Nanobody design against a Vibrio glycerol dehydratase reactivase subunit

The target is a glycerol dehydratase reactivase beta/small subunit family protein from Vibrio.

Target sequence, possibly a single domain: MINASENSPCIYLWHTTATLLDRWLPVLHGIEEEGIPVKTSHRANYELNANASEAARLSALGVGIACDETTVVLQQKNLDQNHPLFRITNSETTSYKELKVLGHNAARLVKGLPFK

Starting nanobody, numbered sequentially rather than by an antibody scheme: QVQLVESGGGLVQAGGSLRLSCAASGRTSSILAIGWFRQAPGKEREIVGAIFWKVRHTYYADSVRGRVTISRDYAQNTVYLQMNSLKPEDTAVYYCAALTSSSETSIPAVDSYDYWGQGTQVTVSS

Folding the sequences together gives this model.
């Protein structure tokens, strides 16, 4: 019997763009620095709050992230989809550090550690 | 639609401890987080820490990390700020604030918080 299991628990990051934009890579770096696995995939649906909530619900770790060209949303599976836990729009004040902190906090949500 | 009332401020000697309370009422189901802020004379209001309403997570500013703890009494809709090893530079008016908006969320940003209490004075003497 072959267990082709893809069941490693991970955070899901769903992007509406055809490929994940480089501007969102700092989010992945933050998650990776915390040692939590993340899987990315494309979703054509443009409703970010709904995407983040569904990604969180499907994640075995209960955490989902959704992004488009300008905005990233982080959600936990038990929260109201209309009130995501974190939302960052890409503005002139949004830095690499701020996006990386979002990634850290996604992982810390899994680990039960205080947010950064 | 959310009312917040702080209590527990006062005069305390350096090295001492103090616990502040923030009682929330009204439409508390809309609260994402309760933050504690402080404002010393001549300074801008700054975050001390926050607790998220529906998840078991906190945030602490670097300036107070290791000296404060934020907790919640779920039955009473009350958030506590426990401060230990107090220093004269902790002297300030302390405010609790509710984050209810999801249009832009930044834990330390004053503008992210929609409702504010009136504040309670904490004075730390040497």
């Amino acid at each position: 019997m072959i267990n082709a299991s893809e069941n490693s628990p991970c955070i899901y990051l769903w992007h509406t763009t055809a490929t994940l934009l480089d501007r969102w890579l700092p989010v992945l770096h933050g998650i990776e620095e915390e040692g939590i696995p993340v899987k990315t995939s494309h979703r054509a649906n443009y409703e970010l709050n709904a995407n983040a909530s569904e990604a969180a619900r499907l994640s075995a770790l209960g955490v989902g992230i959704a992004c488009d060209e300008t905005t990233v949303v982080l959600q936990q599976k038990n929260l109201d989809q209309n009130h995501p836990l974190f939302r960052i729009t890409n503005s002139e004040t949004t830095s690499y550090k701020e996006l990386k902190v979002l990634g850290h906090n996604a992982a810390r949500l899994v680990k039960g550690l205080p947010f950064k | 639609q959310v009312q917040l009332v702080e209590s527990g401020g006062g005069l305390v000697q350096a090295g001492g401890s103090l616990r502040l309370s923030c009682a929330a009422s009204g439409r508390t189901s809309s609260i994402l987080a309760i933050g504690w802020f402080r404002q010393a004379p001549g300074k801008e209001r700054e975050i001390v820490g926050a607790i998220f309403w529906k998840v078991r997570h906190t945030y602490y500013a670097d300036s107070v990390r290791g000296r404060v703890t934020i907790s919640r009494d779920y039955a009473q809709n009350t958030v506590y700020l426990q401060m230990n090893s107090l220093k004269p530079e902790d002297t300030a008016v302390y405010y609790c604030a509710a984050l209810t908006s999801s249009s832009e969320t930044s834990i330390p940003a004053v503008d992210s918080y929609d409702y504010w209490g009136q504040g309670t004075q904490v004075t730390v003497s040497s």

Every structure here is computed, as is each verdict on whether a swap strengthens, weakens or preserves binding; nothing is measured.

Q: Trial 1 makes H57Q + A109K in the starting nanobody, the first reference. What happens?

A: The modelled interface improves, and both swaps carry forward. In CDR2, Q57 still rests against target L109 and F115, though it gives up the histidine's contact with target G112 and its hydrogen bond to the target L113 backbone. In CDR3, A109 had no lasting contact, whereas the long, positively charged K109 forms a salt bridge with E98 on a target helix. That charge pair is a plausible source of the gain, but neither swap is tested alone.

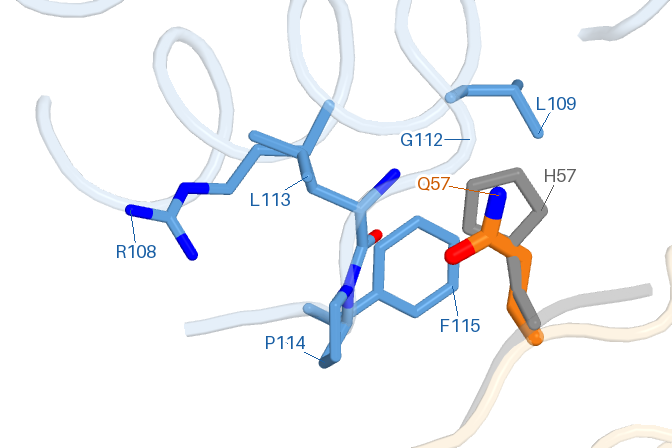
H57Q near target L109, G112, L113 and F115, with the old side chain gray, the new one orange and target residues blue. Dashes in these pictures mark polar contacts in a single prediction; the text goes by what most predictions agree on, which may be fewer bonds.

Q: How does the design respond to F52I + E104S in trial 2?

A: The modelled interface deteriorates sharply, so the reference stands. The ring of F52 in CDR2 lies against target L85, F86 and F115, while the smaller isoleucine reaches only F115. In CDR3, E104 hydrogen-bonds to target T89, but the short serine loses that bond and merely grazes target R87 and E98. Binder I107 also leaves target F115, although Q57 gains a bond to the target L113 backbone. Either shortened side chain could be responsible.

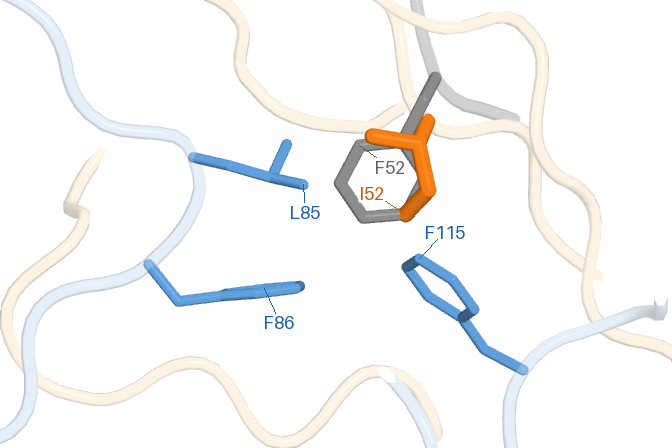
F52I beside target L85, F86 and F115.

Q: Trial 3 introduces S103G + S106N + I107P in CDR3. What follows?

A: The modelled interface improves, and this becomes the reference. S106 had no stable partner, but N106 nestles against target F86, I88 and L102 and hydrogen-bonds to target N105. G103 only brushes target R87, as the serine did. P107 trades the isoleucine's contacts with target F86 and F115 for a light touch on F86, and binder Q57 bonds to the target L113 backbone. The asparagine's reach may outweigh the lost packing, though glycine and proline could also help by reshaping the loop.

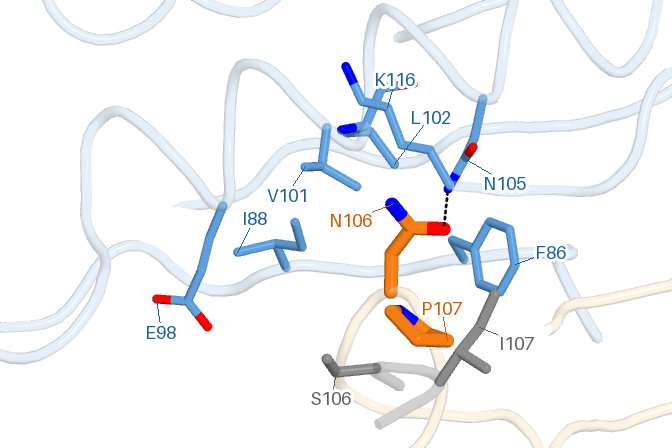
S106N and I107P with target F86, I88, L102 and N105.

Q: What does T105Y do in trial 4?

A: A large deterioration of the modelled interface follows, and the swap is dropped. Binder T105 only skims F86 and R87 on a target strand. The tyrosine lies against target P84 and F86, and its backbone hydrogen-bonds to that of R87. These added contacts do not explain the result.

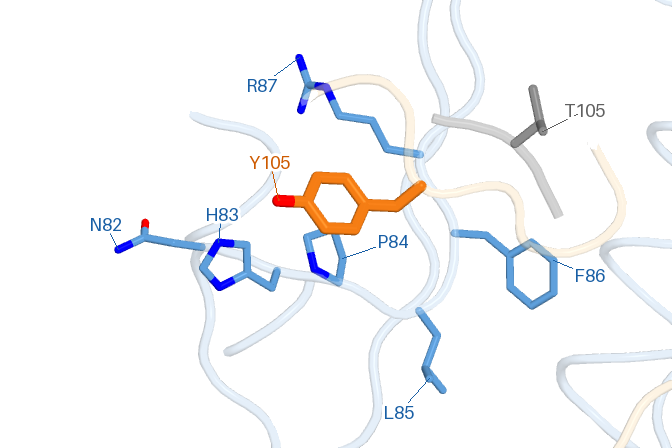
T105Y near target P84, F86 and R87, with the old binder superimposed on the new pose.

Q: Trial 5 combines S102F + T105P. How does it fare?

A: The modelled interface deteriorates badly, and the reference is unchanged. Before the swaps, binder S102 lightly touches target N82, H83 and P84, and T105 grazes target F86 and R87. The variant cannot be placed reliably, so its contacts are unknown. A bulky ring may crowd the target loop, or proline, which lacks a backbone NH, may hinder pairing with the target strand.

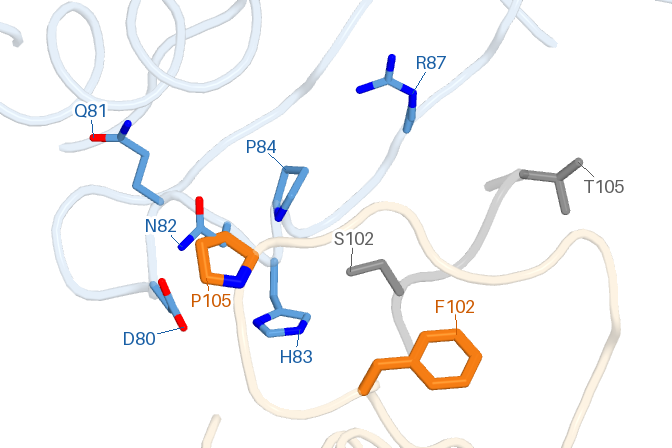
S102F and T105P near target N82, H83, P84 and R87, with the variant superimposed on the earlier design's pose.

Q: What comes of V55I in trial 6?

A: The modelled interface deteriorates, and valine stays. Both side chains sit against target L79 and L85 from CDR2. Isoleucine's extra carbon finds no new partner, and the unchanged contacts leave the decline unexplained.

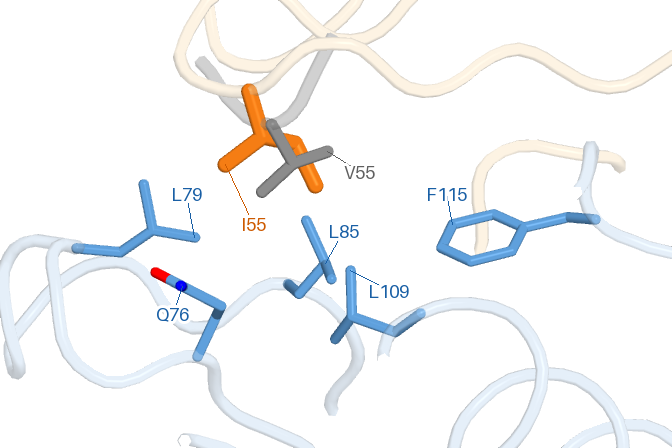
V55I next to target L79 and L85.

Q: Trial 7 makes V55I + P108L. What is the result?

A: The modelled interface improves, and the reference takes both swaps. I55 again meets target L79 and L85. In CDR3, P108 scarcely reached target F86, whereas leucine settles against its ring, and binder F52 loses its own contact there. Since V55I alone sets the same reference back, the gain points to P108L, probably through hydrophobic packing on F86.

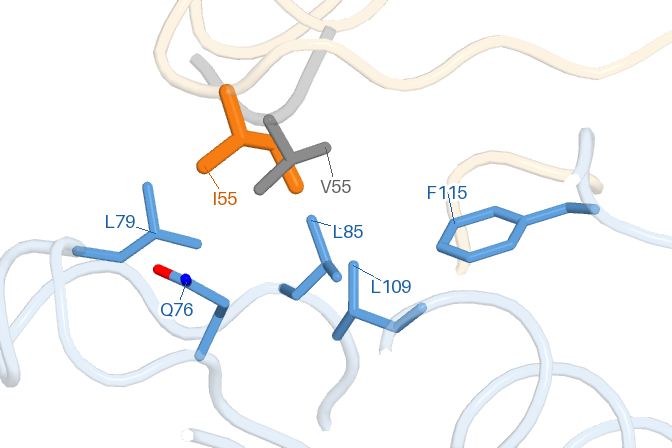
V55I among target Q76, L79, L85, L109 and F115.

Q: Where does I55L + Y59E lead in trial 8?

A: The modelled interface deteriorates greatly, and neither swap is kept. In the reference, I55 contacts target L79 and L85, and Y59, also in CDR2, lies along target F115 and K116. No trustworthy pose emerges for the variant. Glutamate might seem a good partner for K116, but it removes an aromatic surface beside F115. That loss may matter, as may leucine's different branching.

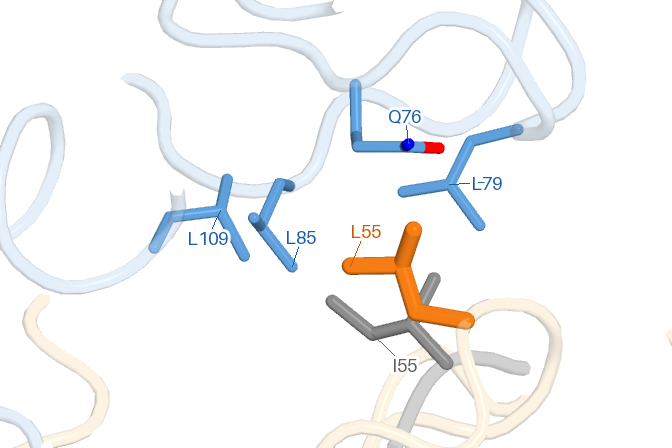
I55L near target L79 and L85.

Q: Trial 9 makes T100E in CDR3. What changes?

A: The modelled interface improves, and E100 joins the reference. Neither threonine nor glutamate holds a steady contact with the target. Nearby, however, binder L32 shifts from target H83 to L85, while binder S101 comes against H83 and hydrogen-bonds to the target P84 backbone. The benefit therefore seems indirect, perhaps arising from how the loops settle.

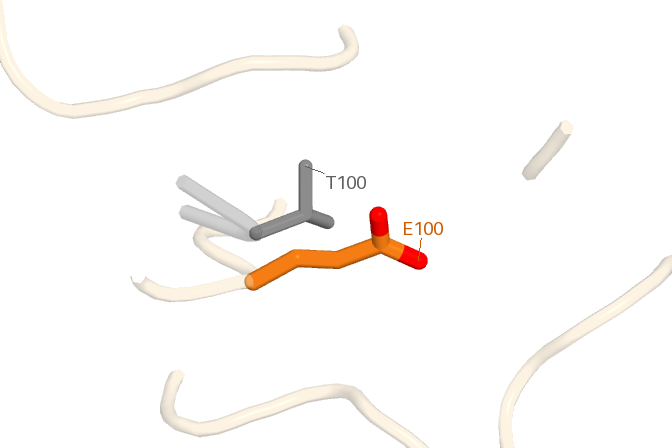
T100E, with no target residue close enough to be drawn.

Q: What is the effect of L32N + T105Y in trial 10?

A: The modelled interface deteriorates steeply, leaving the reference in place. In CDR1, L32 leans on target L85, but the polar asparagine only brushes target H83. Y105 keeps the threonine's backbone bond to target R87, adds a bond to the target P84 backbone, and contacts P84, L85 and R87. Binder P107 gains contact with L85, while S101 loses its bond to P84. Removing the hydrophobic leucine may be costly, but T105Y also fared poorly alone, so the cause is unresolved.

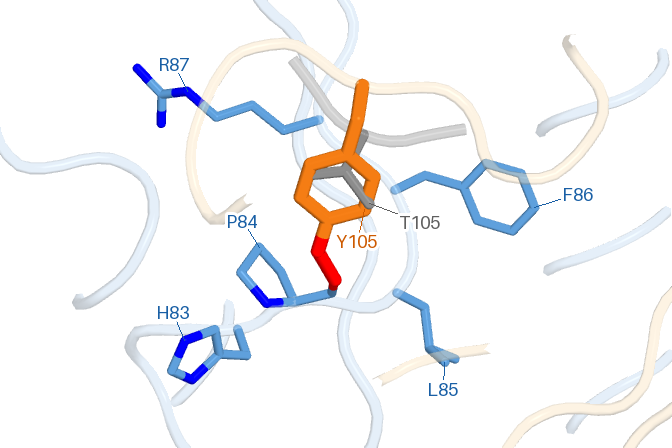
T105Y alongside target P84, L85 and R87.

Q: Trial 11 brings in I55Y + S101Y. How does it compare?

A: The modelled interface deteriorates by a wide margin, and both swaps are discarded. Y55 keeps target L79 and reaches Q76 and L109, but loses L85. Y101 touches target H83 and P84 and bonds to target N49, replacing the serine's bond to the P84 backbone. Binder L32 also leaves L85, and Q57 switches its hydrogen bond from the target F115 backbone to that of L113, while G103 gains one to target R87. The large rings may be pushing the binder off L85.

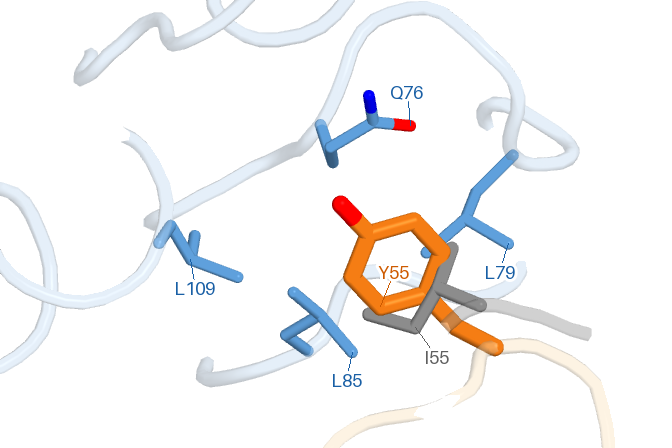
I55Y with target Q76, L79, L85 and L109.

Q: How does E100Q + L108G turn out in trial 12?

A: The modelled interface deteriorates, so the reference holds. The neutral Q100 just reaches target H83, where glutamate had no steady contact. L108 rests on target F86 and F115 in this reference, and glycine, with no side chain, loses both. Lost hydrophobic packing is a likely cause, although removing the charge could contribute.

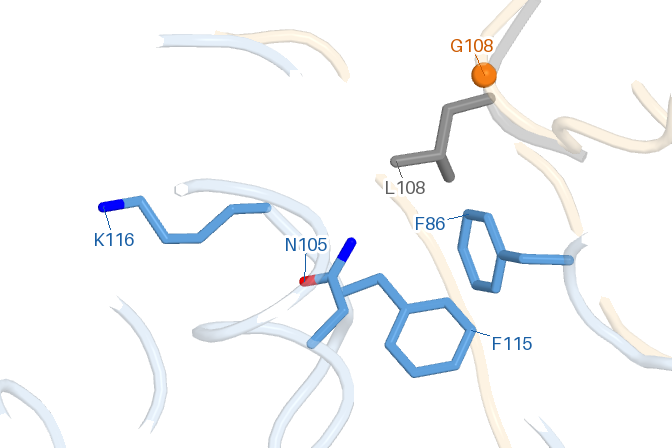
L108G near target F86 and F115.

Q: Trial 13 pairs S101P + T105Y. What happens?

A: The modelled interface improves, giving a new reference. P101 stays against target H83 but loses the serine's bond to the target P84 backbone. Y105 now bonds to that backbone, contacts target P84, F86 and R87, and keeps the backbone pairing with R87. Binder N106 gains contact with target I88 and P107 with target L85, while E104 loses its bond to the target T89 backbone. Given tyrosine's earlier setbacks, its value seems to depend on its surroundings. Proline may shape the loop to accommodate it, but S101P is not tested alone.

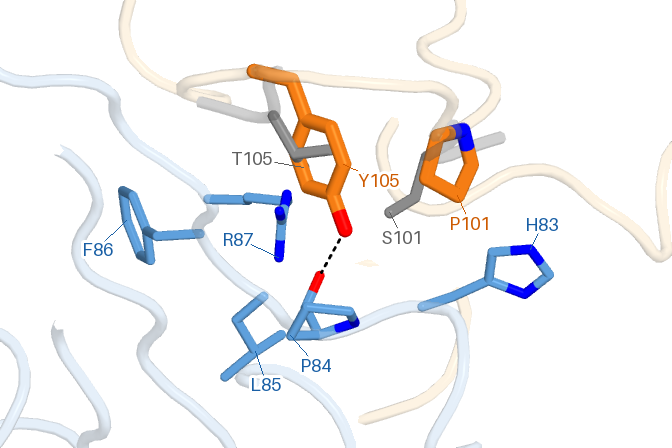
T105Y and S101P with target H83, P84, F86 and R87.

Q: What does Y59L + Y105F bring in trial 14?

A: A severe deterioration of the modelled interface results, and both tyrosines stay. L59 retains target F115 but no longer reaches K116. F105 keeps the ring contacts and backbone pairing and adds target L85, yet lacks the hydroxyl and loses the bond to the target P84 backbone. Binder P101 leaves target H83, while Y60 meets target P114. Either tyrosine could be the important one.

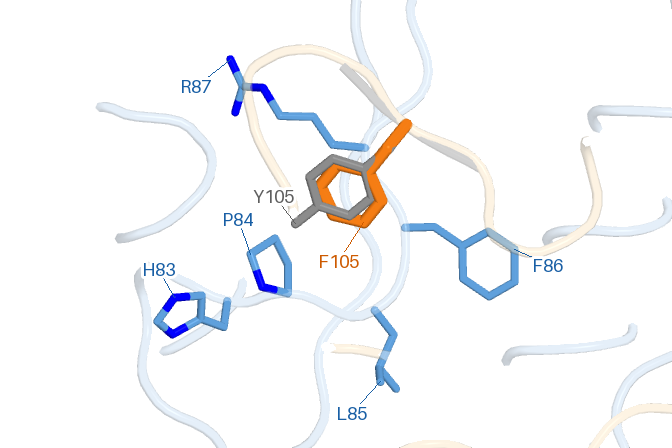
Y105F beside target P84, L85, F86 and R87.

Q: Trial 15 makes L108S. What is the outcome?

A: The modelled interface deteriorates heavily, and leucine is retained. Small, polar serine gives up the contact with target F86 and finds no replacement, and binder P107 slips off target L85. Together with the proline and glycine variants, this suggests that position 108 needs a sizeable hydrophobic side chain.

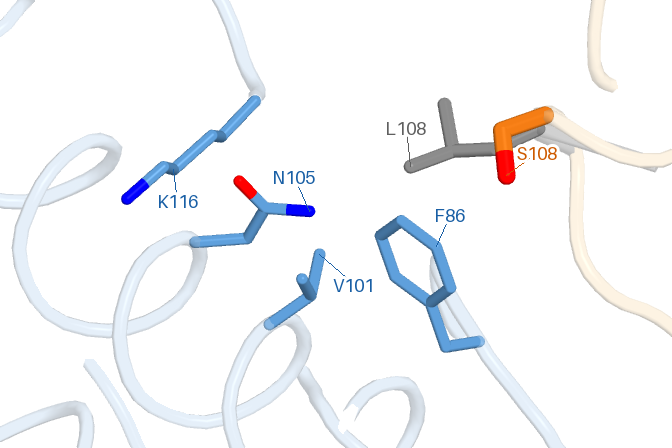
L108S near target F86.

The best design overall comes from trial 13, with a confidently predicted interface that is far better than the starting one. It carries H57Q + A109K + S103G + S106N + I107P + V55I + P108L + T100E + S101P + T105Y.

Final sequence: QVQLVESGGGLVQAGGSLRLSCAASGRTSSILAIGWFRQAPGKEREIVGAIFWKIRQTYYADSVRGRVTISRDYAQNTVYLQMNSLKPEDTAVYYCAALEPSGEYNPLKVDSYDYWGQGTQVTVSS

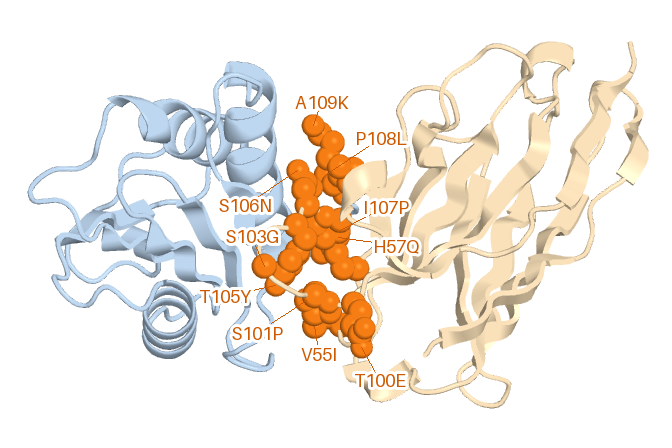
The final complex, with the target pale blue, the binder pale orange and side chains that differ from the start as orange spheres.

The predictions favor hydrophobic cover for target L79, L85, F86 and F115. Binder L32, F52, I55 and P107 surround L85, with I55 also reaching L79. Binder N106, P107 and L108 meet F86, where the leucine has the clearest support. Binder F52, Q57 and the aromatic Y59 cover F115.

Around this core, the models favor backbone pairing of binder T58 with target F115 and binder 105 with target R87, a long hydrogen-bonding side chain at 104 for target T89, and a positive charge at 109 for target E98. Glutamate at 100 appears to help indirectly, and tyrosine at 105 is favored only in the design that also has P101.

The predictions argue against shrinking binder 108 and, less certainly because the swaps came in pairs, against a polar residue at 32, smaller residues at 52, 59 or 104, large rings at 55, 101 or 102, and proline or phenylalanine at 105.